The binder covers a patch of a YgjP-like metallopeptidase domain-containing protein from Arthrobacter where strands, arginine-bearing loops and one face of a helix come together. Much of this surface is positively charged, with small polar groups and hydrophobic side chains among the charges.

Target sequence: MTMRLYRRSMAARTAPRPKTIGRGTPGPPGDSVSVHTLSNGEAVVVRRTTRRKSGLSAFWENGQAVIAVPARLSLEDEGYWVPLMVAKLEQKARANKGRRQLPASNAALMERATFLSAKFLGSRAVPESVRWVTNQNTRWGSATPARKSIRISHHVQGMPEWVLDYVLLHELSHLIHPDHSPAFWAEMDGYPQLERAKAFLEGAAFAAARDFSGANDADDIDSE

Starting minibinder, 63 residues: MDLIDFLFSRDFDYQGLPDEDLKEIFEDVKKEFSREEIEASRDDFIFEFGSDAYDLVYRYLFQ

Predicted starting complex, target first:
Amino acid sequence: MTMRLYRRSMAARTAPRPKTIGRGTPGPPGDSVSVHTLSNGEAVVVRRTTRRKSGLSAFWENGQAVIAVPARLSLEDEGYWVPLMVAKLEQKARANKGRRQLPASNAALMERATFLSAKFLGSRAVPESVRWVTNQNTRWGSATPARKSIRISHHVQGMPEWVLDYVLLHELSHLIHPDHSPAFWAEMDGYPQLERAKAFLEGAAFAAARDFSGANDADDIDSE
Amino acid sequence: MDLIDFLFSRDFDYQGLPDEDLKEIFEDVKKEFSREEIEASRDDFIFEFGSDAYDLVYRYLFQ
């Protein structure tokens, strides 16, 4: 996100940028990285560069909000702009999740599951409930066949629609086949994105494990 | 003037600019820089603007 968020409703690309305040205490000279703590306790990385003369940029880096600012931006101006930039970055992230028409509610999730069961499983999987859950961190989804219930981790909400569909089909198939037998996988053979979705989830799990191990891995070229 | 300074001079703002304005900047980048120059700027670009912005520019120019 940038200072242009204040000008989005007003302006062509040439609209004046918010001025870095010339009267505030300048930040440290040279390039630096610091942590700005928001009032809610959230940590934000502030990246100061001498190359940047004006203007701010906001972006996600490995799930972390980063605000790139001119090295001379005063601490007073940092305190003003960083919270605003983070708010806009987070707002845009929420809006983008909605663009794919992923089910937002449990009712919409149930509707999607019913559609997939009809399309791929001949309606043989008939769940009693399908829910988003926030307390499931070790599995993308789970099924309780005895209760015909399916739970989908909220961590799936930001993923491509064809990944959500795979997770739903996987859990729906458990209502028919409780283990990962050849018969279970045969139910999934008609889903054209099967291998793509499996690879996506394997990559997501790998990235999460690396985040817990630390930011810099030995083969990360970008860290150099 | 390298790619990063060029983008600063155009007020490049991946998150804030309308798509029409981004396309105009990307077309100017395409005219002014070779593929090799853009790829050589990758680390500096990501440092200033983030990897999502670099991926968009790269796909727009070289898809």

In the starting design, the binder's Asp2, Asp5 and Asp44 form salt bridges with target Arg51, while its Ile4 and Phe8 rest against the same arginine. From the binder's third helix, Phe47 meets target Arg47 and Thr49, and Glu48 meets target Thr49 and Arg52. Binder Gln15 reaches from a loop to Leu89 and Lys92 on the target helix. All structures and outcomes here are computer predictions of binding, with nothing measured.

The first mutant, F8E, has a strongly negative predicted effect. Phe8, in the binder's first helix, lies against target Arg51 and Arg52, and with glutamate there the binder can no longer be placed reliably. An acid might seem a natural partner for arginines, but these probably favor a broad ring against their flat guanidinium groups and aliphatic stems. The starting design remains the current lead.

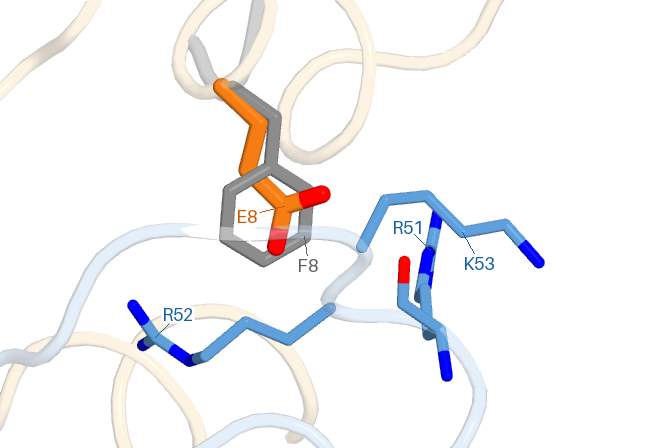
F8E beside target Arg51, Arg52 and Lys53, with the old side chain in gray, the new one in orange and target residues in blue. Dashes in these pictures mark polar contacts in a single prediction; the text follows the consensus of the predictions, so the two can differ.

For D21E, the predicted effect is neutral. Asp21 in the second helix only grazes target Arg13, and the longer glutamate finds no lasting partner. The binder shifts and its Asp11 gains a hydrogen bond to target Ser54, but with no net benefit the mutation is dropped.

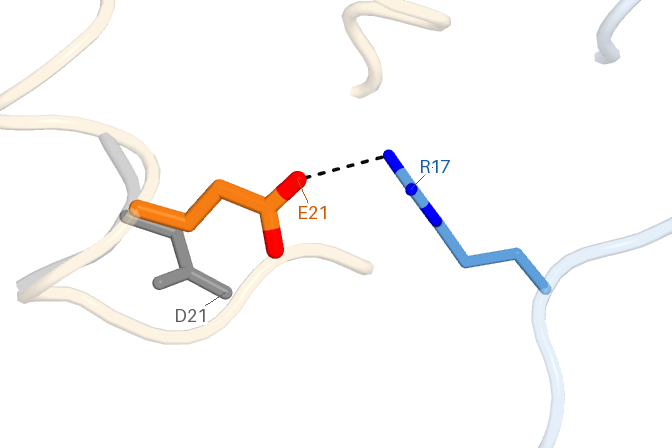
D21E, shown with target Arg17.

R10E/E48K reverses two charges, and the predicted effect is sharply negative. Arg10 in the first helix has no stable contact here, whereas Glu48 hydrogen-bonds to target Thr49 and holds target Arg52 through a salt bridge and a backbone hydrogen bond. The mutant has no dependable bound arrangement. Repulsion between the new lysine and the nearby arginines is a plausible cause, although the two mutations cannot be judged separately.

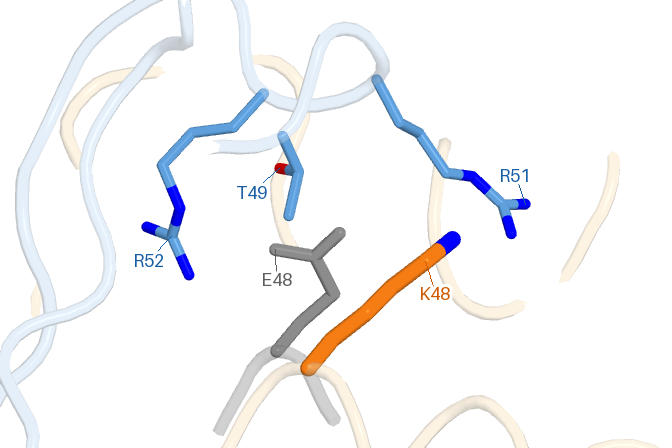
E48K among target Thr49, Arg51 and Arg52.

Q15F/F47P has a positive predicted effect and becomes the current lead. At binder position 15, phenylalanine gives up glutamine's hydrogen bonds to target Lys92, keeps the contact with Leu89 and adds one with target Phe59, nonpolar company that should suit a ring. At position 47, proline retains the backbone hydrogen bond to target Arg47 but loses the packing against Arg47 and Thr49. The binder also moves, so that its Asp13 settles against target Ser57 and hydrogen-bonds to it and to the backbone of target Ala58. A better-seated loop may explain the gain, but neither mutation can be credited alone.

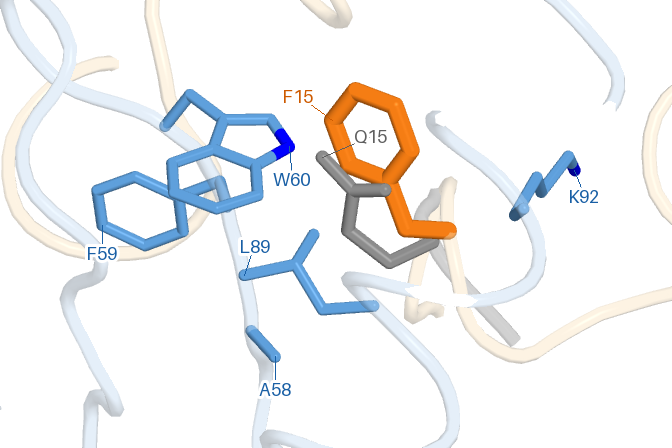
Q15F with target Ala58, Phe59, Trp60, Leu89 and Lys92.

Adding Q63Y makes essentially no difference to the prediction. Neither glutamine nor tyrosine at the binder's C terminus stays in touch with the target. A shift brings binder Asp11 against target Arg17 and gives binder Phe12 a backbone hydrogen bond to target Ser57, without improving on the current lead.

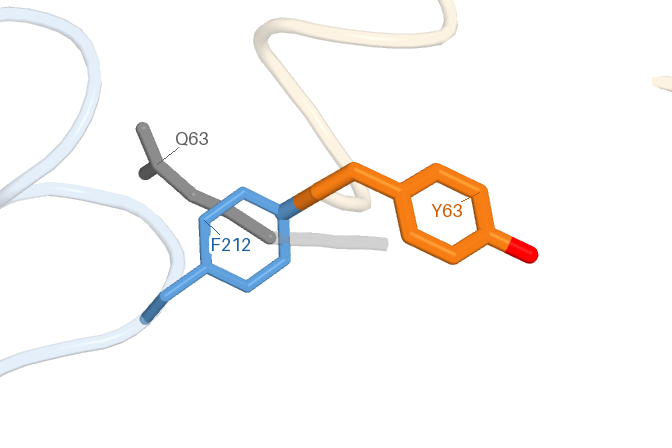
Q63Y, shown with target Phe212.

The predicted effect of P47Q is also neutral. Glutamine keeps the backbone hydrogen bond to target Arg47 and restores packing against target Thr49, while target Ser57 trades its hydrogen bond with binder Asp13 for a backbone one with Phe12. Phenylalanine, proline and glutamine all support the link to Arg47, suggesting that the backbone matters more here than the side chain. Proline stays.

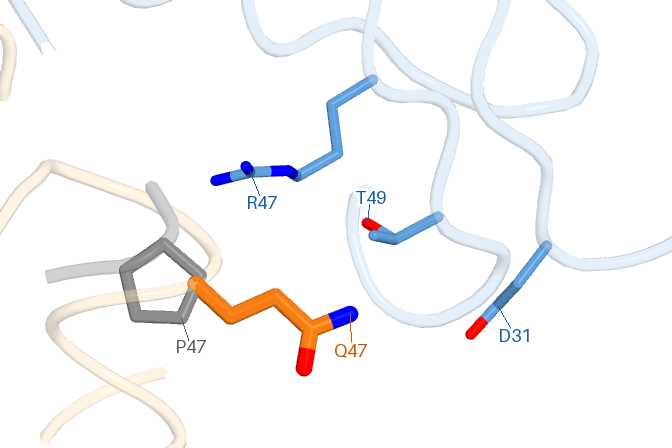
P47Q near target Asp31, Arg47 and Thr49.

With E48Q, the predicted effect is positive. The amide cannot form glutamate's salt bridge with target Arg52, but it hydrogen-bonds to both Arg52 and Thr49 and preserves the backbone bond to Arg52. As the binder shifts, its Asp44 also loses the salt bridge with target Arg51. Position 48 therefore seems to need hydrogen bonding more than negative charge, which is compatible with the poor showing of the mutant carrying a positive lysine there. The current lead is now Q15F/F47P/E48Q.

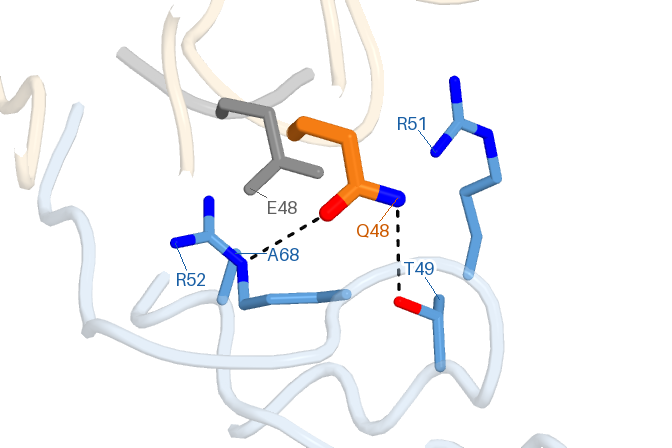
E48Q with target Thr49, Arg51, Arg52 and Ala68.

D13P, in the loop after the first helix, has a negative predicted effect. Asp13 sits against target Ser57 and hydrogen-bonds to it and to the Ala58 backbone, whereas proline manages only a backbone bond to Ser57. Binder Phe15 leaves target Phe59 and picks up Lys88, and binder Leu17 loses a backbone hydrogen bond to target Lys92. The salt bridge from Asp44 to target Arg51 returns but does not compensate. Proline, lacking both a polar side chain and a backbone NH, probably fits this strand poorly.

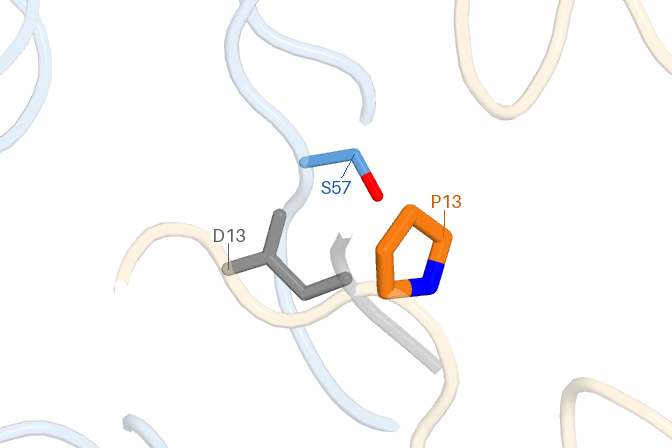
D13P next to target Ser57.

Further along that loop, P18S leaves the prediction about where it was. Pro18 touches target Thr14, while serine has no persistent partner, and the backbone bond from binder Leu17 to target Lys92 again disappears. Neither contact appears essential, and the current lead keeps its proline.

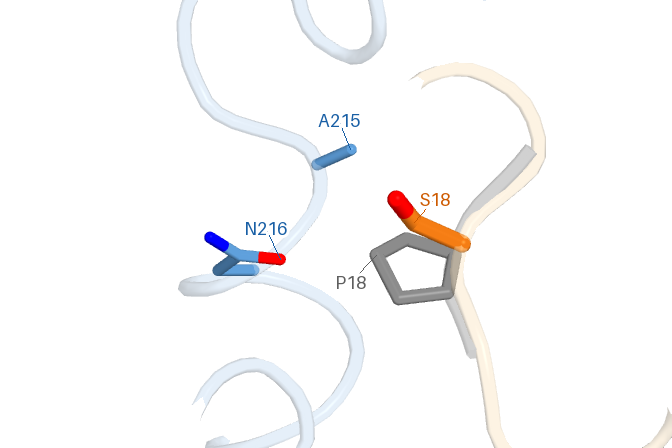
P18S, shown with target Ala215 and Asn216.

The double mutant D11A/F12A has a large negative predicted effect. In the current lead, loop residue Asp11 leans on target Arg17, and Phe12 just brushes target Leu56 and Ser57. With both cut back to alanine, no convincing complex emerges. Such light contacts hardly account for the loss, so one or both side chains may help shape the loop.

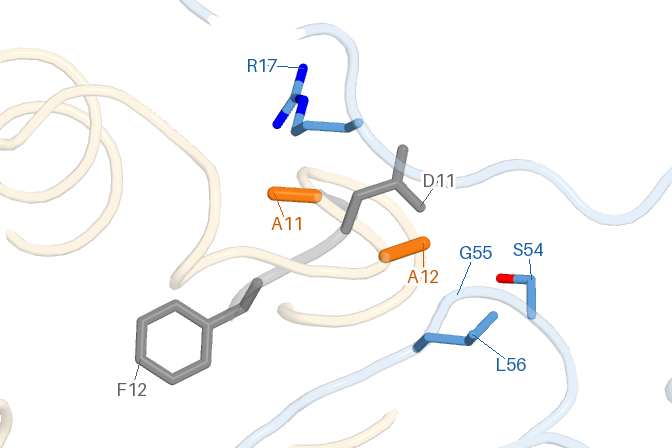
D11A/F12A with target Arg17, Ser54, Gly55 and Leu56.

For D5I/F49W, the predicted effect is again strongly negative. Asp5 in the first helix forms a salt bridge with target Arg51, and Phe49 in the third helix lightly touches target Arg52, Ser57 and Phe59. The mutant's position on the target is uncertain. Isoleucine cannot pair with arginine's charge, and tryptophan adds bulk, but this mutant alone cannot tell those explanations apart.

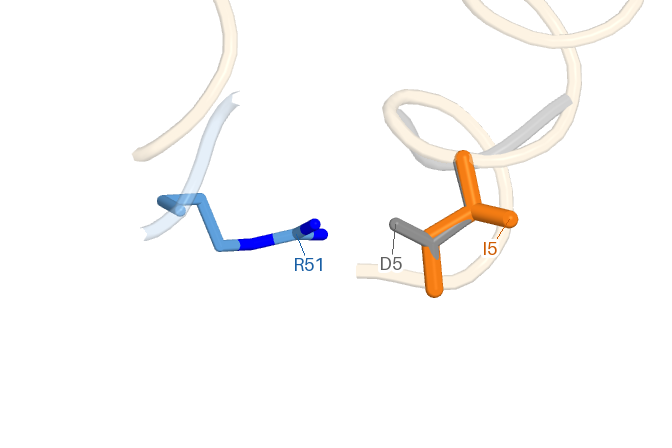
D5I beside target Arg51.

R10W gives a heavily negative predicted effect. In the current lead, binder Arg10 makes a backbone hydrogen bond to target Arg17. Tryptophan instead lies against target Arg7 and Met10, and in the shifted complex binder Asp13 loses its whole hold on target Ser57 and Ala58. The large ring may draw the binder toward a new patch at the expense of a more useful one.

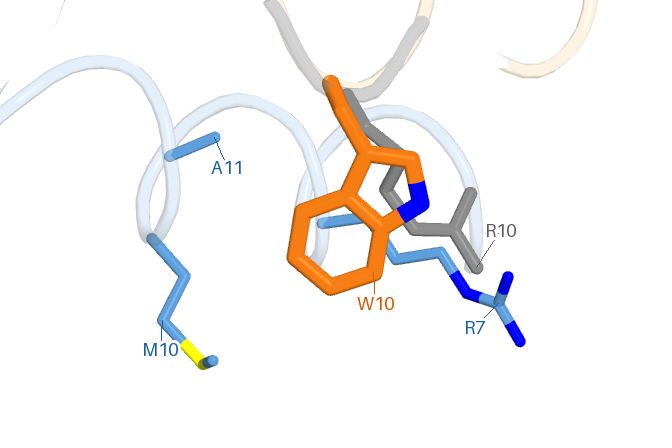
R10W with target Arg7, Met10 and Ala11.

On its own, F49W is neutral in its predicted effect and is not kept. Although the binder shifts, tryptophan skims target Arg52, Ser57 and Phe59 just as phenylalanine does. This points to D5I, and the loss of its salt bridge, as the likely problem in D5I/F49W, though an effect of the combination remains possible.

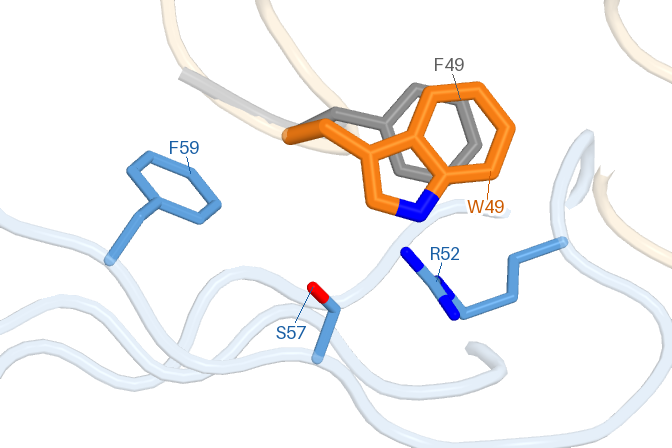
F49W near target Arg52, Ser57 and Phe59.

The predicted effect of F12S is negative, and by a wide margin. Serine has faint contacts with target Arg52 and Ser57, much as phenylalanine has with target Leu56 and Ser57. The larger change is next door, where binder Asp13 lets go of Ser57 and Ala58, and new packing between binder Gln48 and target Thr49 does not make up for it. The ring likely braces the loop so that Asp13 can reach the strand, and its removal could also be enough to explain D11A/F12A.

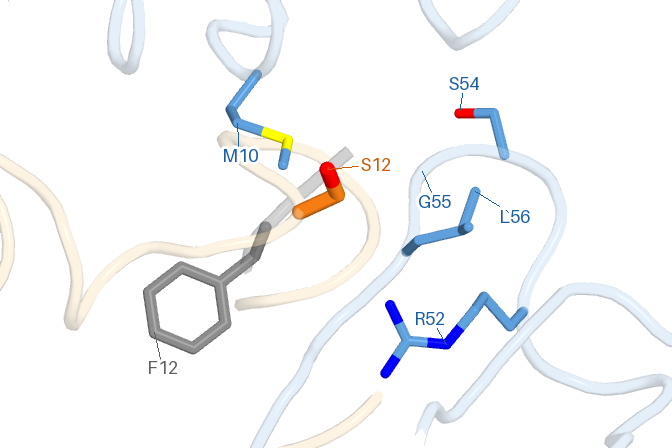
F12S with target Met10, Arg52, Ser54, Gly55 and Leu56.

L56S, in the binder's fourth helix, has a positive predicted effect and joins the current lead. Neither leucine nor serine makes a sustained contact with the target, so direct interactions do not explain the gain. The binder repositions: its Phe12 gains a backbone hydrogen bond to target Ser57, its Asp13 loses the hydrogen bond to that serine, and its Leu17 loses the backbone bond to target Lys92. The benefit is presumably indirect.

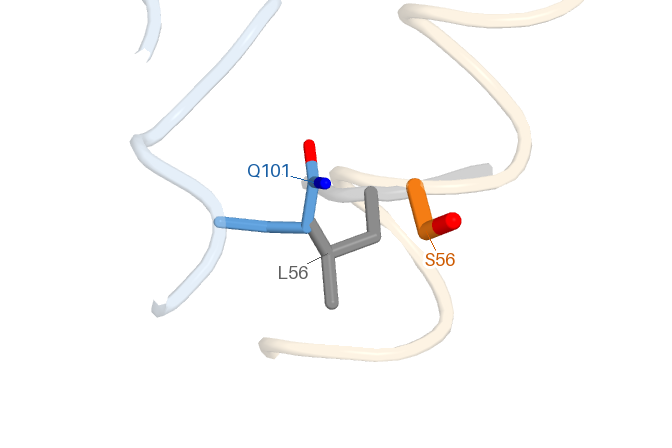
L56S, shown with target Gln101.

At the same position, S56Y has no appreciable predicted effect. Tyrosine just reaches target Gln101, where serine has no partner, and binder Asp11 gains packing against target Arg17. Since a small and a large side chain fare alike, size alone is unlikely to explain serine's advantage over leucine. Serine is retained.

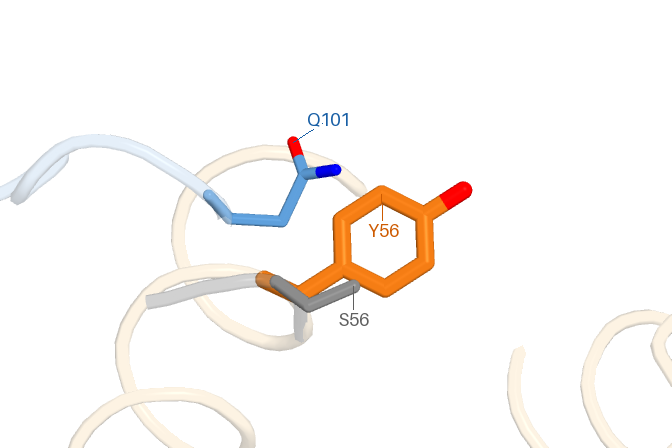
S56Y near target Gln101.

The best design overall is Q15F/F47P/E48Q/L56S, with far better predicted binding than the start and a confidently modelled interface.

Final sequence: MDLIDFLFSRDFDYFGLPDEDLKEIFEDVKKEFSREEIEASRDDFIPQFGSDAYDSVYRYLFQ

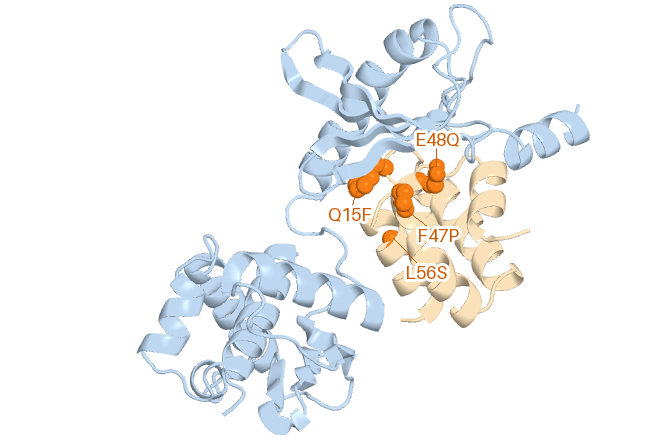
The whole final complex, with the target in pale blue, the binder in pale orange and the side chains of Q15F/F47P/E48Q/L56S as orange spheres.

The predictions favor a binder that meets target Arg51 and Arg52 with a mixture of chemistries: acids at binder positions 2 and 5, nonpolar packing from Ile4 and Phe8, and a neutral amide at 48 that hydrogen-bonds to Arg52 and target Thr49. They also favor a well-seated loop after the first helix. In the final design, binder Asp11 and Asp13 form salt bridges with target Arg17, and Asp13 bonds to the backbone of target Ala58. Binder Phe12 appears to support this loop, while Phe15, introduced together with Pro47, lies against target Phe59, Trp60, Leu89 and Lys92.

Binder positions 18, 21, 47, 49 and 63 tolerate the alternatives tried, and at 56 serine or tyrosine is preferred to leucine for reasons the contacts leave open. The predictions argue against replacing the rings at 8 and 12 with polar side chains, and against proline at 13 or tryptophan at 10. Less directly, they also argue against a positive charge at 48 and against losing the acid at 5.